A nanobody against an XRE family regulator from Micromonospora

The target is an XRE family transcriptional regulator from Micromonospora, or possibly one domain of it, and the binder is a nanobody of 114 residues. All structures and binding outcomes described here come from computation, and none has been measured.

Target sequence: MPDQTVAGMALANLIEERRRQLSNPSYRAIAESGGLKSHMTVYNLATKPLKAMPEAGTLEGLARGLDLDLAIVTRAAQSACGYHVWERPLPDNPTKQMIIANIEDLEPHELDAVATVVQAYLRSRK

Starting nanobody: QVQLVETGGGLVQPGGSLRLSCTASGFTLNSHTHTWYRQAPGKQRELVAVIIRNGKNTNYTDSVRGRFTISRDNTKNMVYLQMNSLKPEDTAVYYCNVPRYNSWGQGTQVTVSS

Modelled complex:
Amino acid sequence: MPDQTVAGMALANLIEERRRQLSNPSYRAIAESGGLKSHMTVYNLATKPLKAMPEAGTLEGLARGLDLDLAIVTRAAQSACGYHVWERPLPDNPTKQMIIANIEDLEPHELDAVATVVQAYLRSRK
Amino acid sequence: QVQLVETGGGLVQPGGSLRLSCTASGFTLNSHTHTWYRQAPGKQRELVAVIIRNGKNTNYTDSVRGRFTISRDNTKNMVYLQMNSLKPEDTAVYYCNVPRYNSWGQGTQVTVSS
């Protein structure tokens, strides 16, 4: 059945795509290879929208059973839960960190003011 | 006055997992950006993760991407940091913060030891 809630199904889609790449192992085979107690865990993750992050052991077992990096499985689960992880990692600079942590809380006119100040500094560079 | 309390720290072996919790009194968490910081001995406090006030946009420092998940449960007024695949380098005191109020908790110790 086509997925109508793409964000909620990101982990399910990853599982099903990887199963196809692996020549369609059963959910039981994946669970066993991953050390998961129940194939129903894999079935539910592969067929239903995800509402909350799975437990660490589930993510790890799924990664093992599908022969995928844990990071790939984790990101698919995060996306399925409705979290968007920005591609650019947080910088080491504490002032940049403070700006990043607060900038989304600014109202549009506050953003305009911040943008003006930033542009003024950039233009004044020698 | 806004008060934050971190819980969930402890001693864990490499490869293990912990879930840190941040609870607040005096305001509703779902309208504010939340951050997790950590400070290892002899190091500056570093930003680890952020969840924006919309509860959806998140970011992480490079060393924890794909291992840690920041999340928010509005029904429980809780922000979490799920830490998977822990490494000795993750050993630190972890603090939650609400930048708008410059509010900090006391921190919770995470120790990853072989």
């Amino acid at each position: 059945m086509p997925d109508q809630t793409v964000a909620g199904m990101a982990l399910a889609n990853l599982i099903e795509e990887r199963r196809r790449q692996l020549s369609n192992p059963s959910y039981r085979a994946i669970a066993e290879s991953g050390g998961l107690k129940s194939h129903m865990t894999v079935y539910n993750l592969a067929t239903k929208p995800l509402k909350a992050m799975p437990e660490a052991g589930t993510l790890e077992g799924l990664a093992r059973g599908l022969d995928l990096d844990l990071a790939i499985v984790t990101r698919a689960a995060q996306s399925a839960c409705g979290y968007h992880v920005w591609e650019r990692p947080l910088p080491d600079n504490p002032t940049k960190q403070m700006i990043i942590a607060n900038i989304e809380d600014l109202e549009p006119h506050e953003l305009d003011a911040v943008a003006t100040v930033v542009q003024a500094y950039l233009r004044s560079r020698k | 006055q806004v008060q934050l309390v971190e819980t969930g720290g402890g001693l864990v072996q490499p490869g293990g997992s912990l879930r840190l919790s941040c609870t607040a009194s005096g305001f509703t968490l779902n309208s504010h950006t939340h951050t997790w910081y950590r400070q290892a001995p002899g190091k500056q406090r570093e930003l680890v993760a952020v969840i924006i006030r919309n509860g959806k946009n998140t970011n992480y420092t490079d060393s924890v991407r794909g291992r840690f998940t920041i999340s928010r449960d509005n029904t429980k007024n809780m922000v979490y940091l799920q830490m998977n695949s822990l490494k000795p380098e993750d050993t630190a005191v972890y603090y939650c913060n609400v930048p708008r109020y410059n509010s900090w908790g006391q921190g919770t110790q995470v120790t990853v030891s072989s």

Residues are numbered sequentially along each chain, without an antibody numbering scheme. The starting design lies side-on against the target, using CDR2 and much of its framework. Binder Lys56, Thr58 and Tyr60 pair backbone to backbone with a target loop at His84, Trp86 and Leu90, while binder Ile52, Asn57 and Asn59 gather around Trp86. On one side, binder Thr33 and Arg53 reach an acidic patch formed by target Glu104, Asp105 and Glu107. On the other, the framework meets a target helix at Thr74 and Gln78.

Every change is made in the nanobody. Each mutant is built on the best design so far and compared with it, and its changes are kept only if predicted binding improves.

1. Changing histidine 32 to tyrosine, threonine 33 to serine and asparagine 57 to aspartate is predicted to improve binding. In CDR1, Ser33 gives up threonine's packing on target Ala101, but keeps the hydrogen bond to Asp105 and also engages it through the backbone. Tyr32 only grazes Asp105, where histidine had no steady contact. In CDR2, Asp57 still rests on target Trp86 and now hydrogen bonds to it and to His84, whose ring NH groups are natural partners for a carboxylate. Binder Leu47 also gains a backbone hydrogen bond to target Gln97. The credit cannot be divided, and all three changes are carried forward.

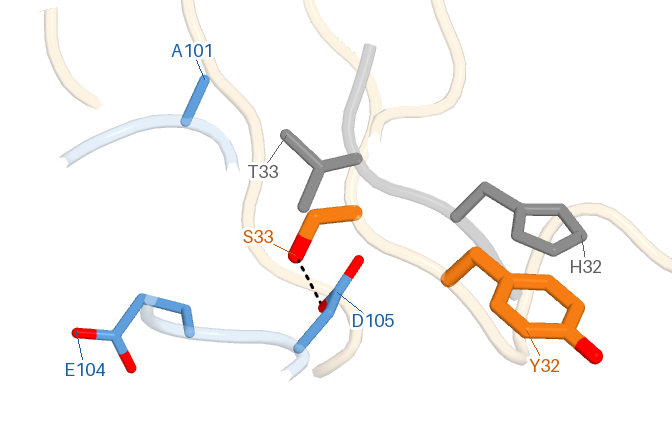
Threonine 33 to serine and histidine 32 to tyrosine beside target Ala101, Glu104 and Asp105, with old side chains gray, new ones orange and target residues blue. Only one of the repeated predictions is pictured each time, with dashes for its possible hydrogen bonds; some don't hold up in repeat predictions, and the text doesn't count them.

2. With isoleucine 52 changed to methionine, predicted affinity falls sharply. This CDR2 isoleucine packs against target Trp86 and Glu104, whereas the mutant has no reliable placement on the target. Both side chains are hydrophobic, so the site probably depends on a compact, branched shape that the longer, more flexible methionine lacks.

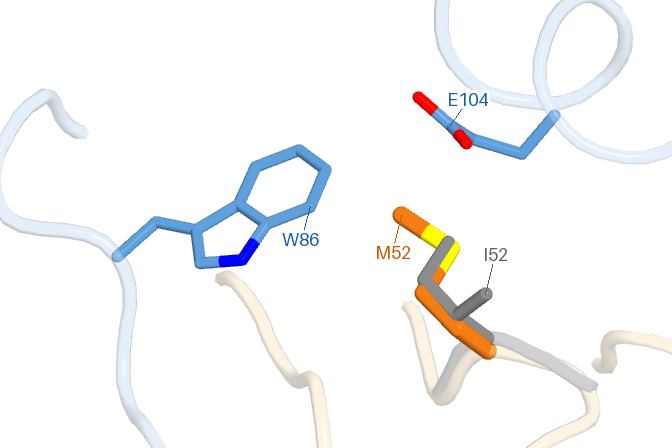
Isoleucine 52 to methionine, overlaid on the earlier pose, with target Trp86 and Glu104.

3. Glycine 55 to tryptophan, lysine 56 to tyrosine and asparagine 59 to tryptophan together are expected to reduce affinity greatly. Beforehand, Gly55 brushes target Tyr83, Lys56 pairs with the His84 backbone, and Asn59 sits against Trp86, Pro89 and Leu90 while hydrogen bonding to the Arg88 backbone. No convincing complex emerges afterward. The aromatic rings may crowd this closely paired stretch of CDR2, though none can be singled out.

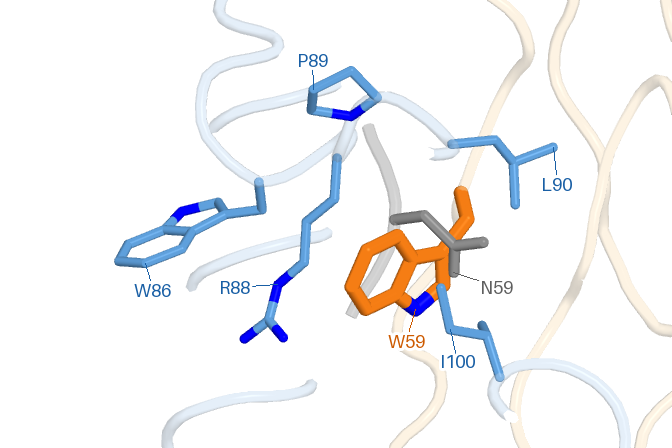
Asparagine 59 to tryptophan among target Trp86, Arg88, Pro89, Leu90 and Ile100.

4. Predicted binding is much weaker with serine 31 changed to aspartate and aspartate 57 to lysine. Position 31 has no steady target contact in either form. Lys57 still lies on target Trp86 but loses the hydrogen bonds to it and to His84, and binder Val50 leaves target Leu90. Binder Arg53 gains a salt bridge to target Asp105, and binder Lys56 reaches Cys81 and Gly82, without making up the difference. Trading a hydrogen bond acceptor for a positively charged donor at 57 is the likelier cause, although it is not isolated.

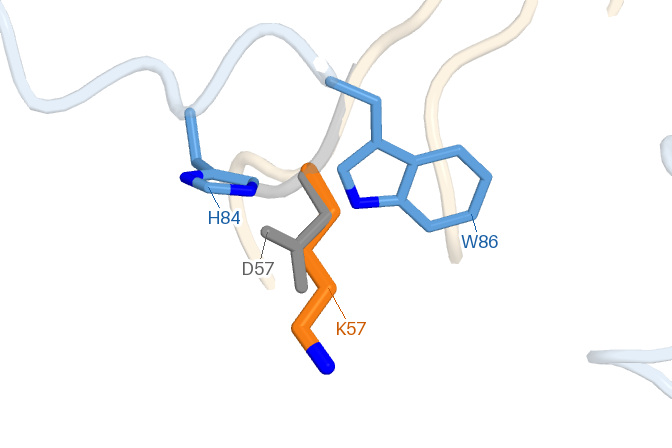
Aspartate 57 to lysine beside target His84 and Trp86.

5. The pair glycine 55 to threonine and asparagine 59 to arginine is predicted to impair binding severely. The modelled complex becomes too uncertain to assign new contacts. Threonine restricts the CDR2 backbone near target Tyr83, and arginine puts a long, charged chain where a short amide meets the target's Arg88 backbone. Either could be responsible.

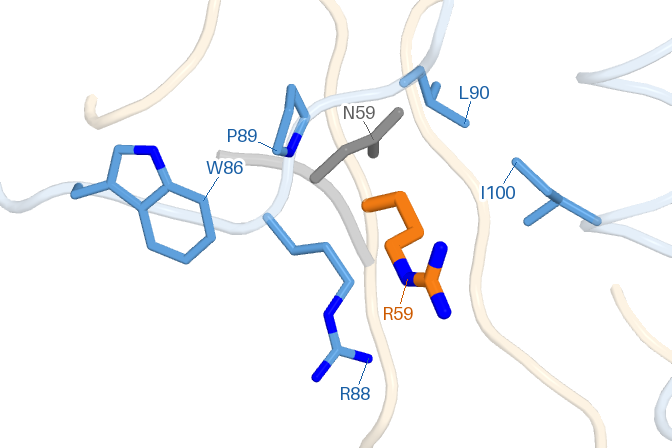
Asparagine 59 to arginine near target Trp86, Arg88, Pro89, Leu90 and Ile100.

6. When serine 33 changes to asparagine, aspartate 57 to tyrosine and asparagine 59 to phenylalanine, predicted affinity falls steeply. The original side chains all make hydrogen bonds: Ser33 to target Asp105, Asp57 to His84 and Trp86, and Asn59 to the Arg88 backbone. Every replacement is larger, and the mutant finds no dependable pose. Added bulk and lost polar pairing may both contribute.

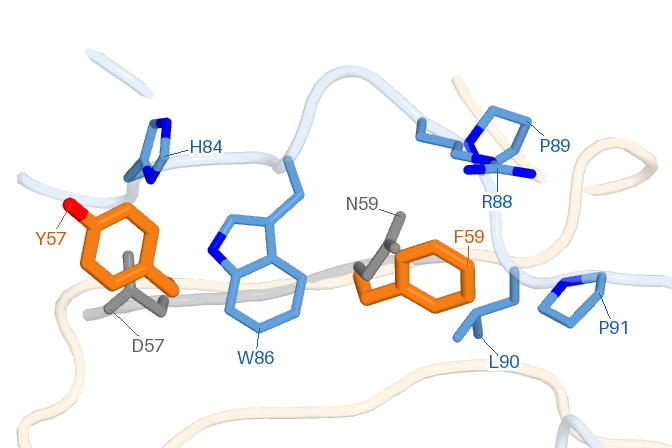
Asparagine 59 to phenylalanine and aspartate 57 to tyrosine, overlaid on the earlier pose, with target His84, Trp86 and Arg88 through Pro91.

7. Lysine 56 to threonine is expected to reduce affinity. Thr56 preserves the backbone pairing with target His84 and even adds packing on Gly82, so the contacts do not explain the decline. The length or charge of lysine may matter here in a way they do not capture.

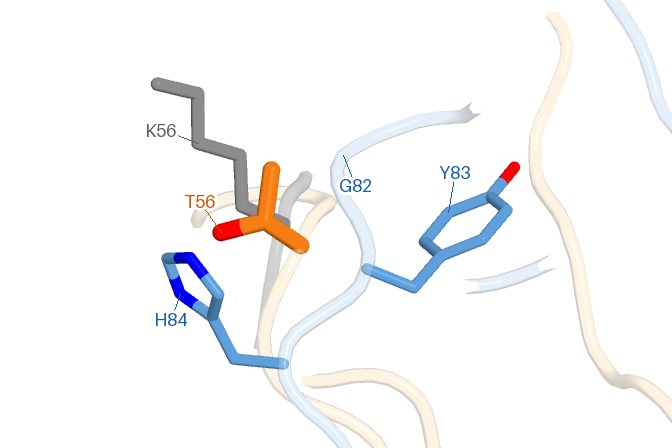
Lysine 56 to threonine beside target Gly82, Tyr83 and His84.

8. For serine 33 to leucine combined with proline 99 to arginine, predicted binding is far weaker. Ser33 hydrogen bonds to target Asp105, and Pro99 in CDR3 lies against Ala101 and Asn102 on the same helix. The mutant cannot be placed with confidence. Leucine has no hydroxyl to offer the aspartate, and arginine is much longer and looser than proline, so both changes are plausible causes.

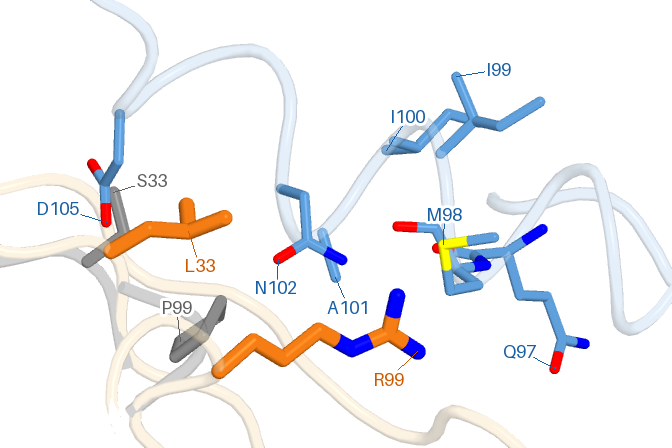
Proline 99 to arginine and serine 33 to leucine, overlaid on the earlier pose, with target Gln97 through Asn102 and Asp105.

9. Valine 50 to isoleucine is predicted to improve binding. At the start of CDR2, valine packs on target Leu90. Isoleucine keeps that contact and, being one carbon longer, also reaches Ala101. It appears to fill a small hydrophobic space between the target's loop and helix while retaining valine's branching. Ile50 joins the best design so far.

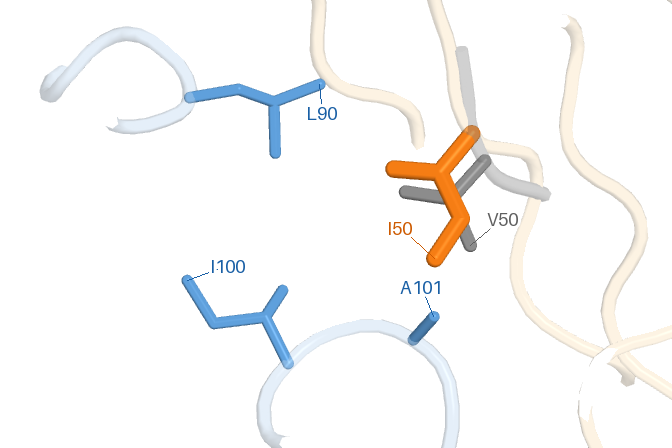
Valine 50 to isoleucine among target Leu90, Ile100 and Ala101.

10. Predicted affinity falls a long way with serine 33 changed to histidine, isoleucine 51 to threonine and threonine 58 to serine. His33 packs on target Glu104 and Asp105 and still hydrogen bonds to Asp105, though no longer through its backbone. Thr51 loses isoleucine's packing on target Tyr83. Ser58 keeps the backbone pairing with His84 and Trp86 but drops the side-chain hydrogen bond to the His84 backbone. Binder Arg53 exchanges packing on Asp105 for a salt bridge. The losses along the target loop may outweigh the gains at the acidic patch.

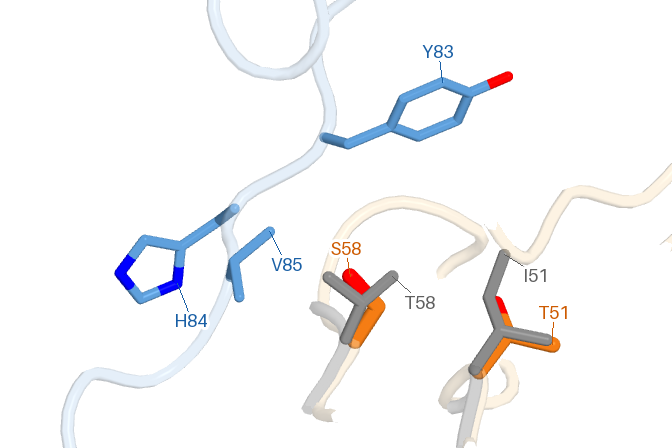
Threonine 58 to serine and isoleucine 51 to threonine beside target Tyr83, His84 and Val85.

11. Changing lysine 56 to leucine is expected to reduce affinity drastically, and no trustworthy pose remains. Lysine's only steady contact at this stage is its backbone pairing with target His84, which leucine could in principle make too. As with threonine, the contacts leave the result unexplained, though both replacements are shorter, branched and uncharged.

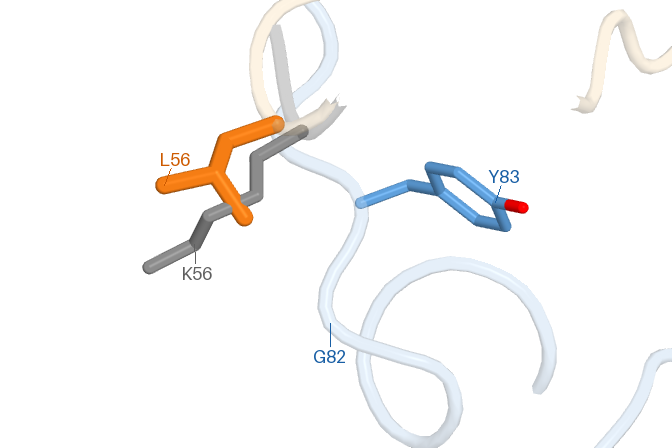
Lysine 56 to leucine, overlaid on the earlier pose, with target Gly82 and Tyr83.

12. Asparagine 59 to arginine, on its own, is predicted to impair binding severely. Asparagine's snug fit against target Trp86, Pro89 and Leu90 gives way to an ill-defined complex. Arginine can donate hydrogen bonds, but is probably too long to reach the Arg88 backbone from within the same space. This change could account for mutant 5 without any effect from position 55.

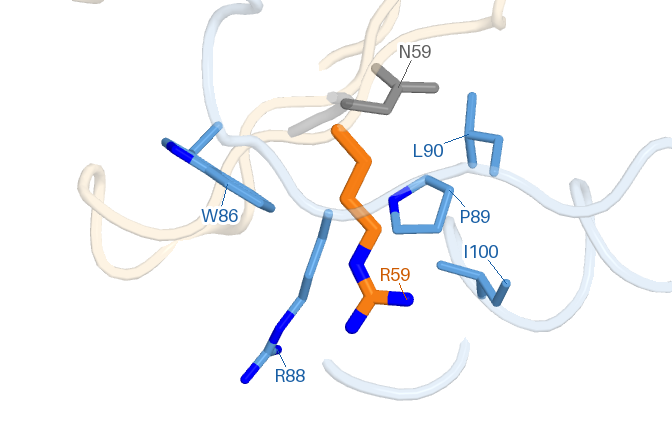
Asparagine 59 to arginine among target Trp86, Arg88, Pro89, Leu90 and Ile100.

13. With tyrosine 32 changed back to histidine and asparagine 59 to isoleucine, predicted binding is much weaker. The mutant has no settled position on the target. Tyr32 makes only glancing contact with target Asp105, and histidine is compatible with the starting pose, so suspicion falls on Ile59. It is close to asparagine in size, but its side chain cannot hydrogen bond to the target's Arg88 backbone.

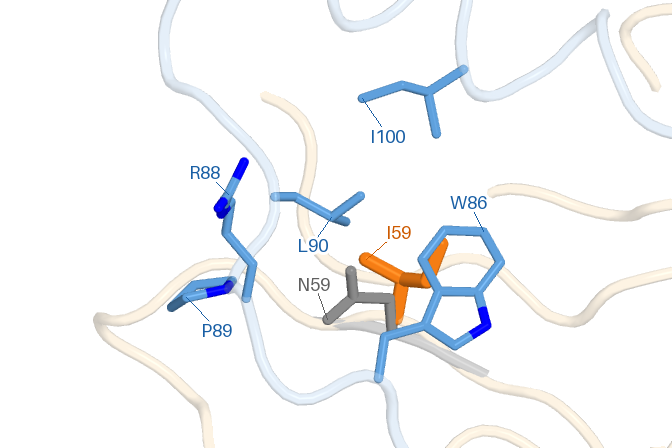
Asparagine 59 to isoleucine, overlaid on the earlier pose, with target Trp86, Arg88, Pro89, Leu90 and Ile100.

14. Asparagine 59 to phenylalanine alone makes predicted affinity fall sharply. A ring might seem to suit the nonpolar surroundings of target Trp86, Pro89 and Leu90, yet no credible pose results. Taken with the tryptophan, arginine and isoleucine mutants, this suggests that the position needs both small size and a polar group for the Arg88 backbone.

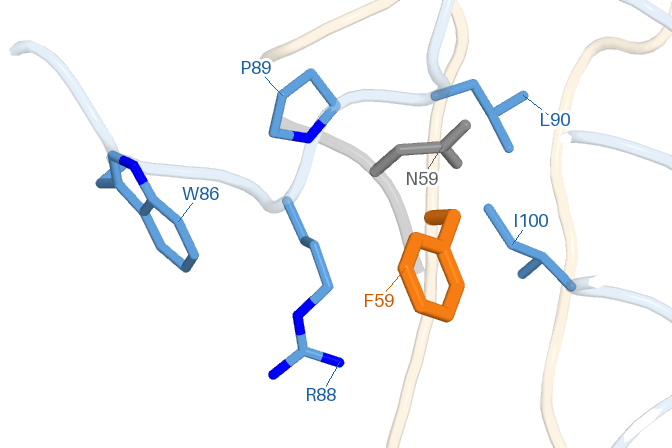
Asparagine 59 to phenylalanine among target Trp86, Arg88, Pro89, Leu90 and Ile100.

15. Glycine 55 to serine together with arginine 100 to asparagine is expected to enhance affinity. Ser55 has no steady target contact, where glycine brushed Tyr83. In CDR3, Arg100 packs on target Asp105 and hydrogen bonds to its backbone, whereas Asn100 uses its own backbone to bond to Asn102. Binder Pro99 leaves target Ala101, and binder Lys56 now packs on Gly82 and Tyr83 and hydrogen bonds to the Cys81 backbone. The benefit may come from this resettling of the loops, but neither change is isolated. Both are carried forward.

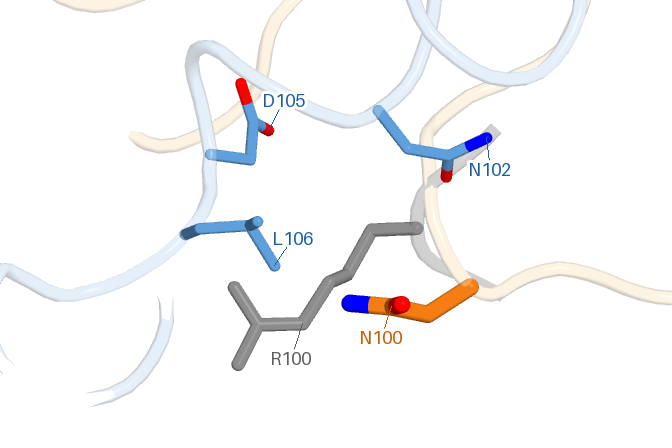
Arginine 100 to asparagine near target Asn102, Asp105 and Leu106.

16. Lysine 56 to leucine, proline 99 to glutamate and tyrosine 101 to phenylalanine are jointly predicted to impair binding greatly. In the best design so far, Lys56 engages target Cys81 through His84, Pro99 rests on Asn102 and Asp105, and Tyr101 has no steady contact. The mutant's placement is unresolved. Leu56 is already unfavorable alone, so little can be concluded about the other changes.

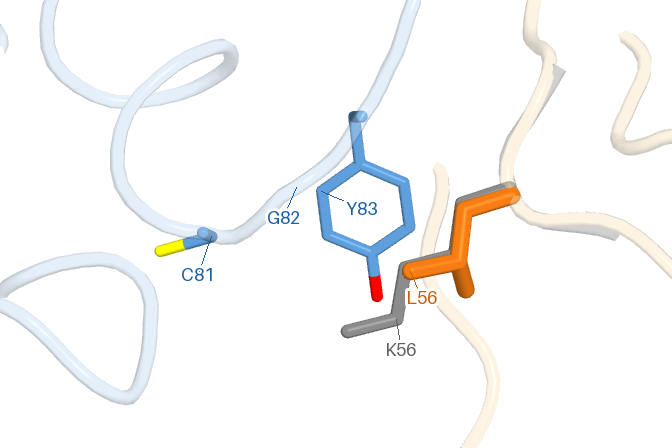
Lysine 56 to leucine, overlaid on the earlier pose, with target Cys81, Gly82 and Tyr83.

17. When proline 99 changes to glutamate and asparagine 100 back to arginine, predicted binding is far weaker. Position 99 no longer packs on target Asn102 and Asp105, and the glutamate instead hydrogen bonds to Tyr121, outside the previous site. Arg100 loses the bond to target Asn102 and finds no steady partner. CDR3 appears to be displaced from its helix, perhaps because the new carboxylate avoids Asp105.

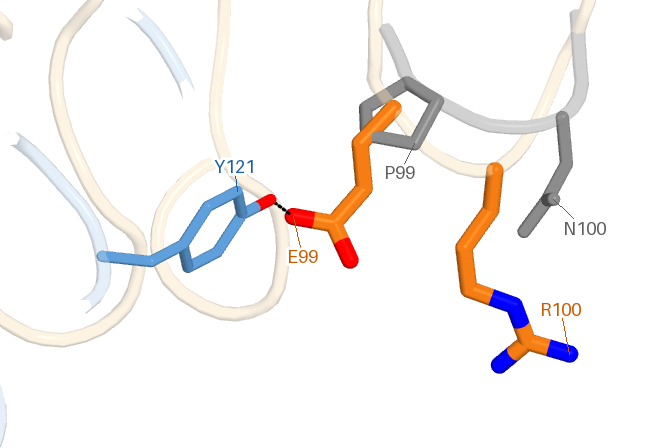
Proline 99 to glutamate and asparagine 100 to arginine with target Tyr121, the old binder overlaid on the new pose.

18. Predicted affinity falls steeply with isoleucine 50 changed back to valine, lysine 56 to leucine and proline 99 to glutamate. No firm pose is found. Valine shortens the side chain that reaches target Ala101, leucine removes the amine that bonds to the Cys81 backbone, and glutamate replaces the ring lying on Asn102 and Asp105. The changes at 50 and 56 each move to a residue already seen to be less favorable, which obscures the part played by Glu99.

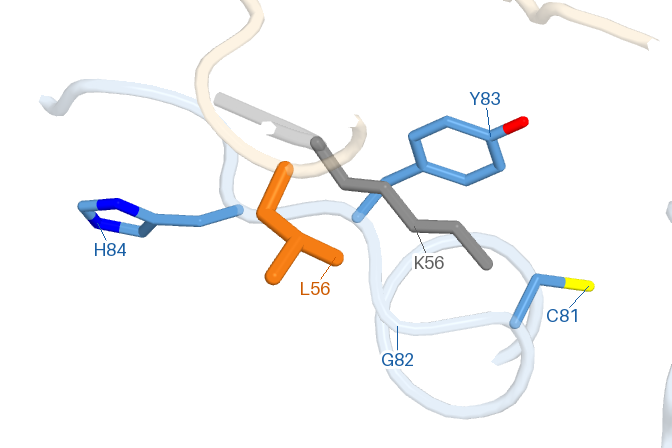
Lysine 56 to leucine, overlaid on the earlier pose, with target Cys81 through His84.

19. Proline 99 to glutamate by itself is expected to reduce affinity greatly. Proline packs on target Asn102 and Asp105, while the mutant has no well-defined complex. Repulsion from the acidic patch is a reasonable explanation. However, arginine here also accompanies a large decline in mutant 8, so the loss of proline's compact, rigid ring may matter as much as charge.

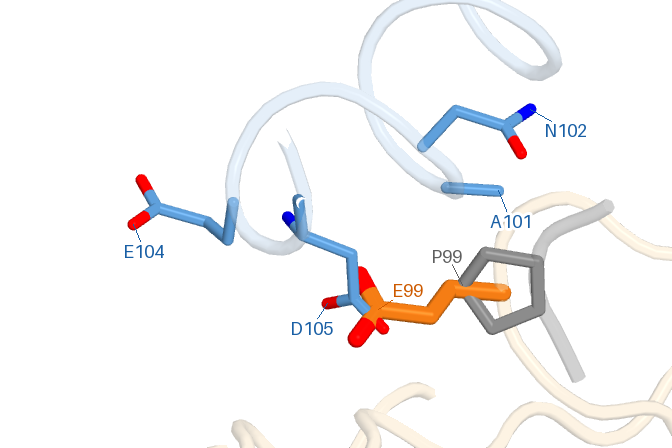
Proline 99 to glutamate, overlaid on the earlier pose, with target Ala101, Asn102, Glu104 and Asp105.

The best design overall is mutant 15, which differs from the start by Tyr32, Ser33, Ile50, Ser55, Asp57 and Asn100. Its predicted binding is far stronger than that of the starting design, although the modelled interface carries only moderate confidence.

Final nanobody: QVQLVETGGGLVQPGGSLRLSCTASGFTLNSYSHTWYRQAPGKQRELVAIIIRNSKDTNYTDSVRGRFTISRDNTKNMVYLQMNSLKPEDTAVYYCNVPNYNSWGQGTQVTVSS

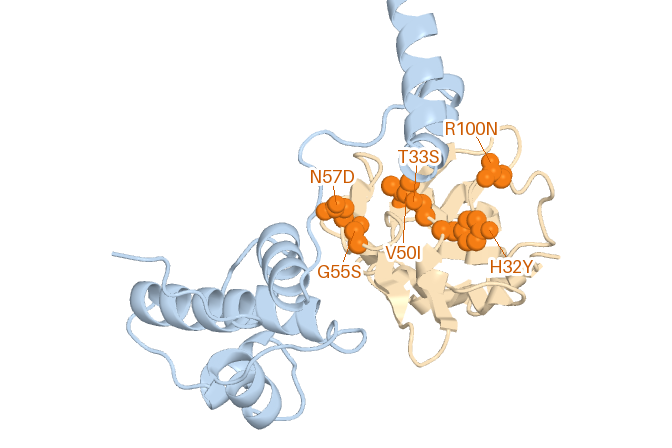
The whole final complex, with the target pale blue, the binder pale orange and the side chains that differ from the start as orange spheres.

The predictions favor a binder that pairs its backbone with the target loop from His84 to Leu90, supported by framework contacts at target Thr74 and Gln78. Along this strand, single changes give the clearest preferences: isoleucine at binder position 50 to span target Leu90 and Ala101, isoleucine at 52 against Trp86, lysine at 56, and a small polar asparagine at 59 for the Arg88 backbone. Evidence from combined changes also supports isoleucine at 51 on target Tyr83, aspartate at 57 beside His84 and Trp86, and threonine at 58.

At the target's acidic helix, the predictions favor proline at binder position 99 and, less certainly, serine at 33 and asparagine at 100, with Arg53 retained beside target Asp105 and Glu107. They disfavor bulky or purely hydrophobic residues at 59, methionine at 52, short branched replacements at 56 and glutamate at 99. Overall, this surface is predicted to prefer small adjustments that preserve its hydrogen bonds and close fit over the addition of large side chains.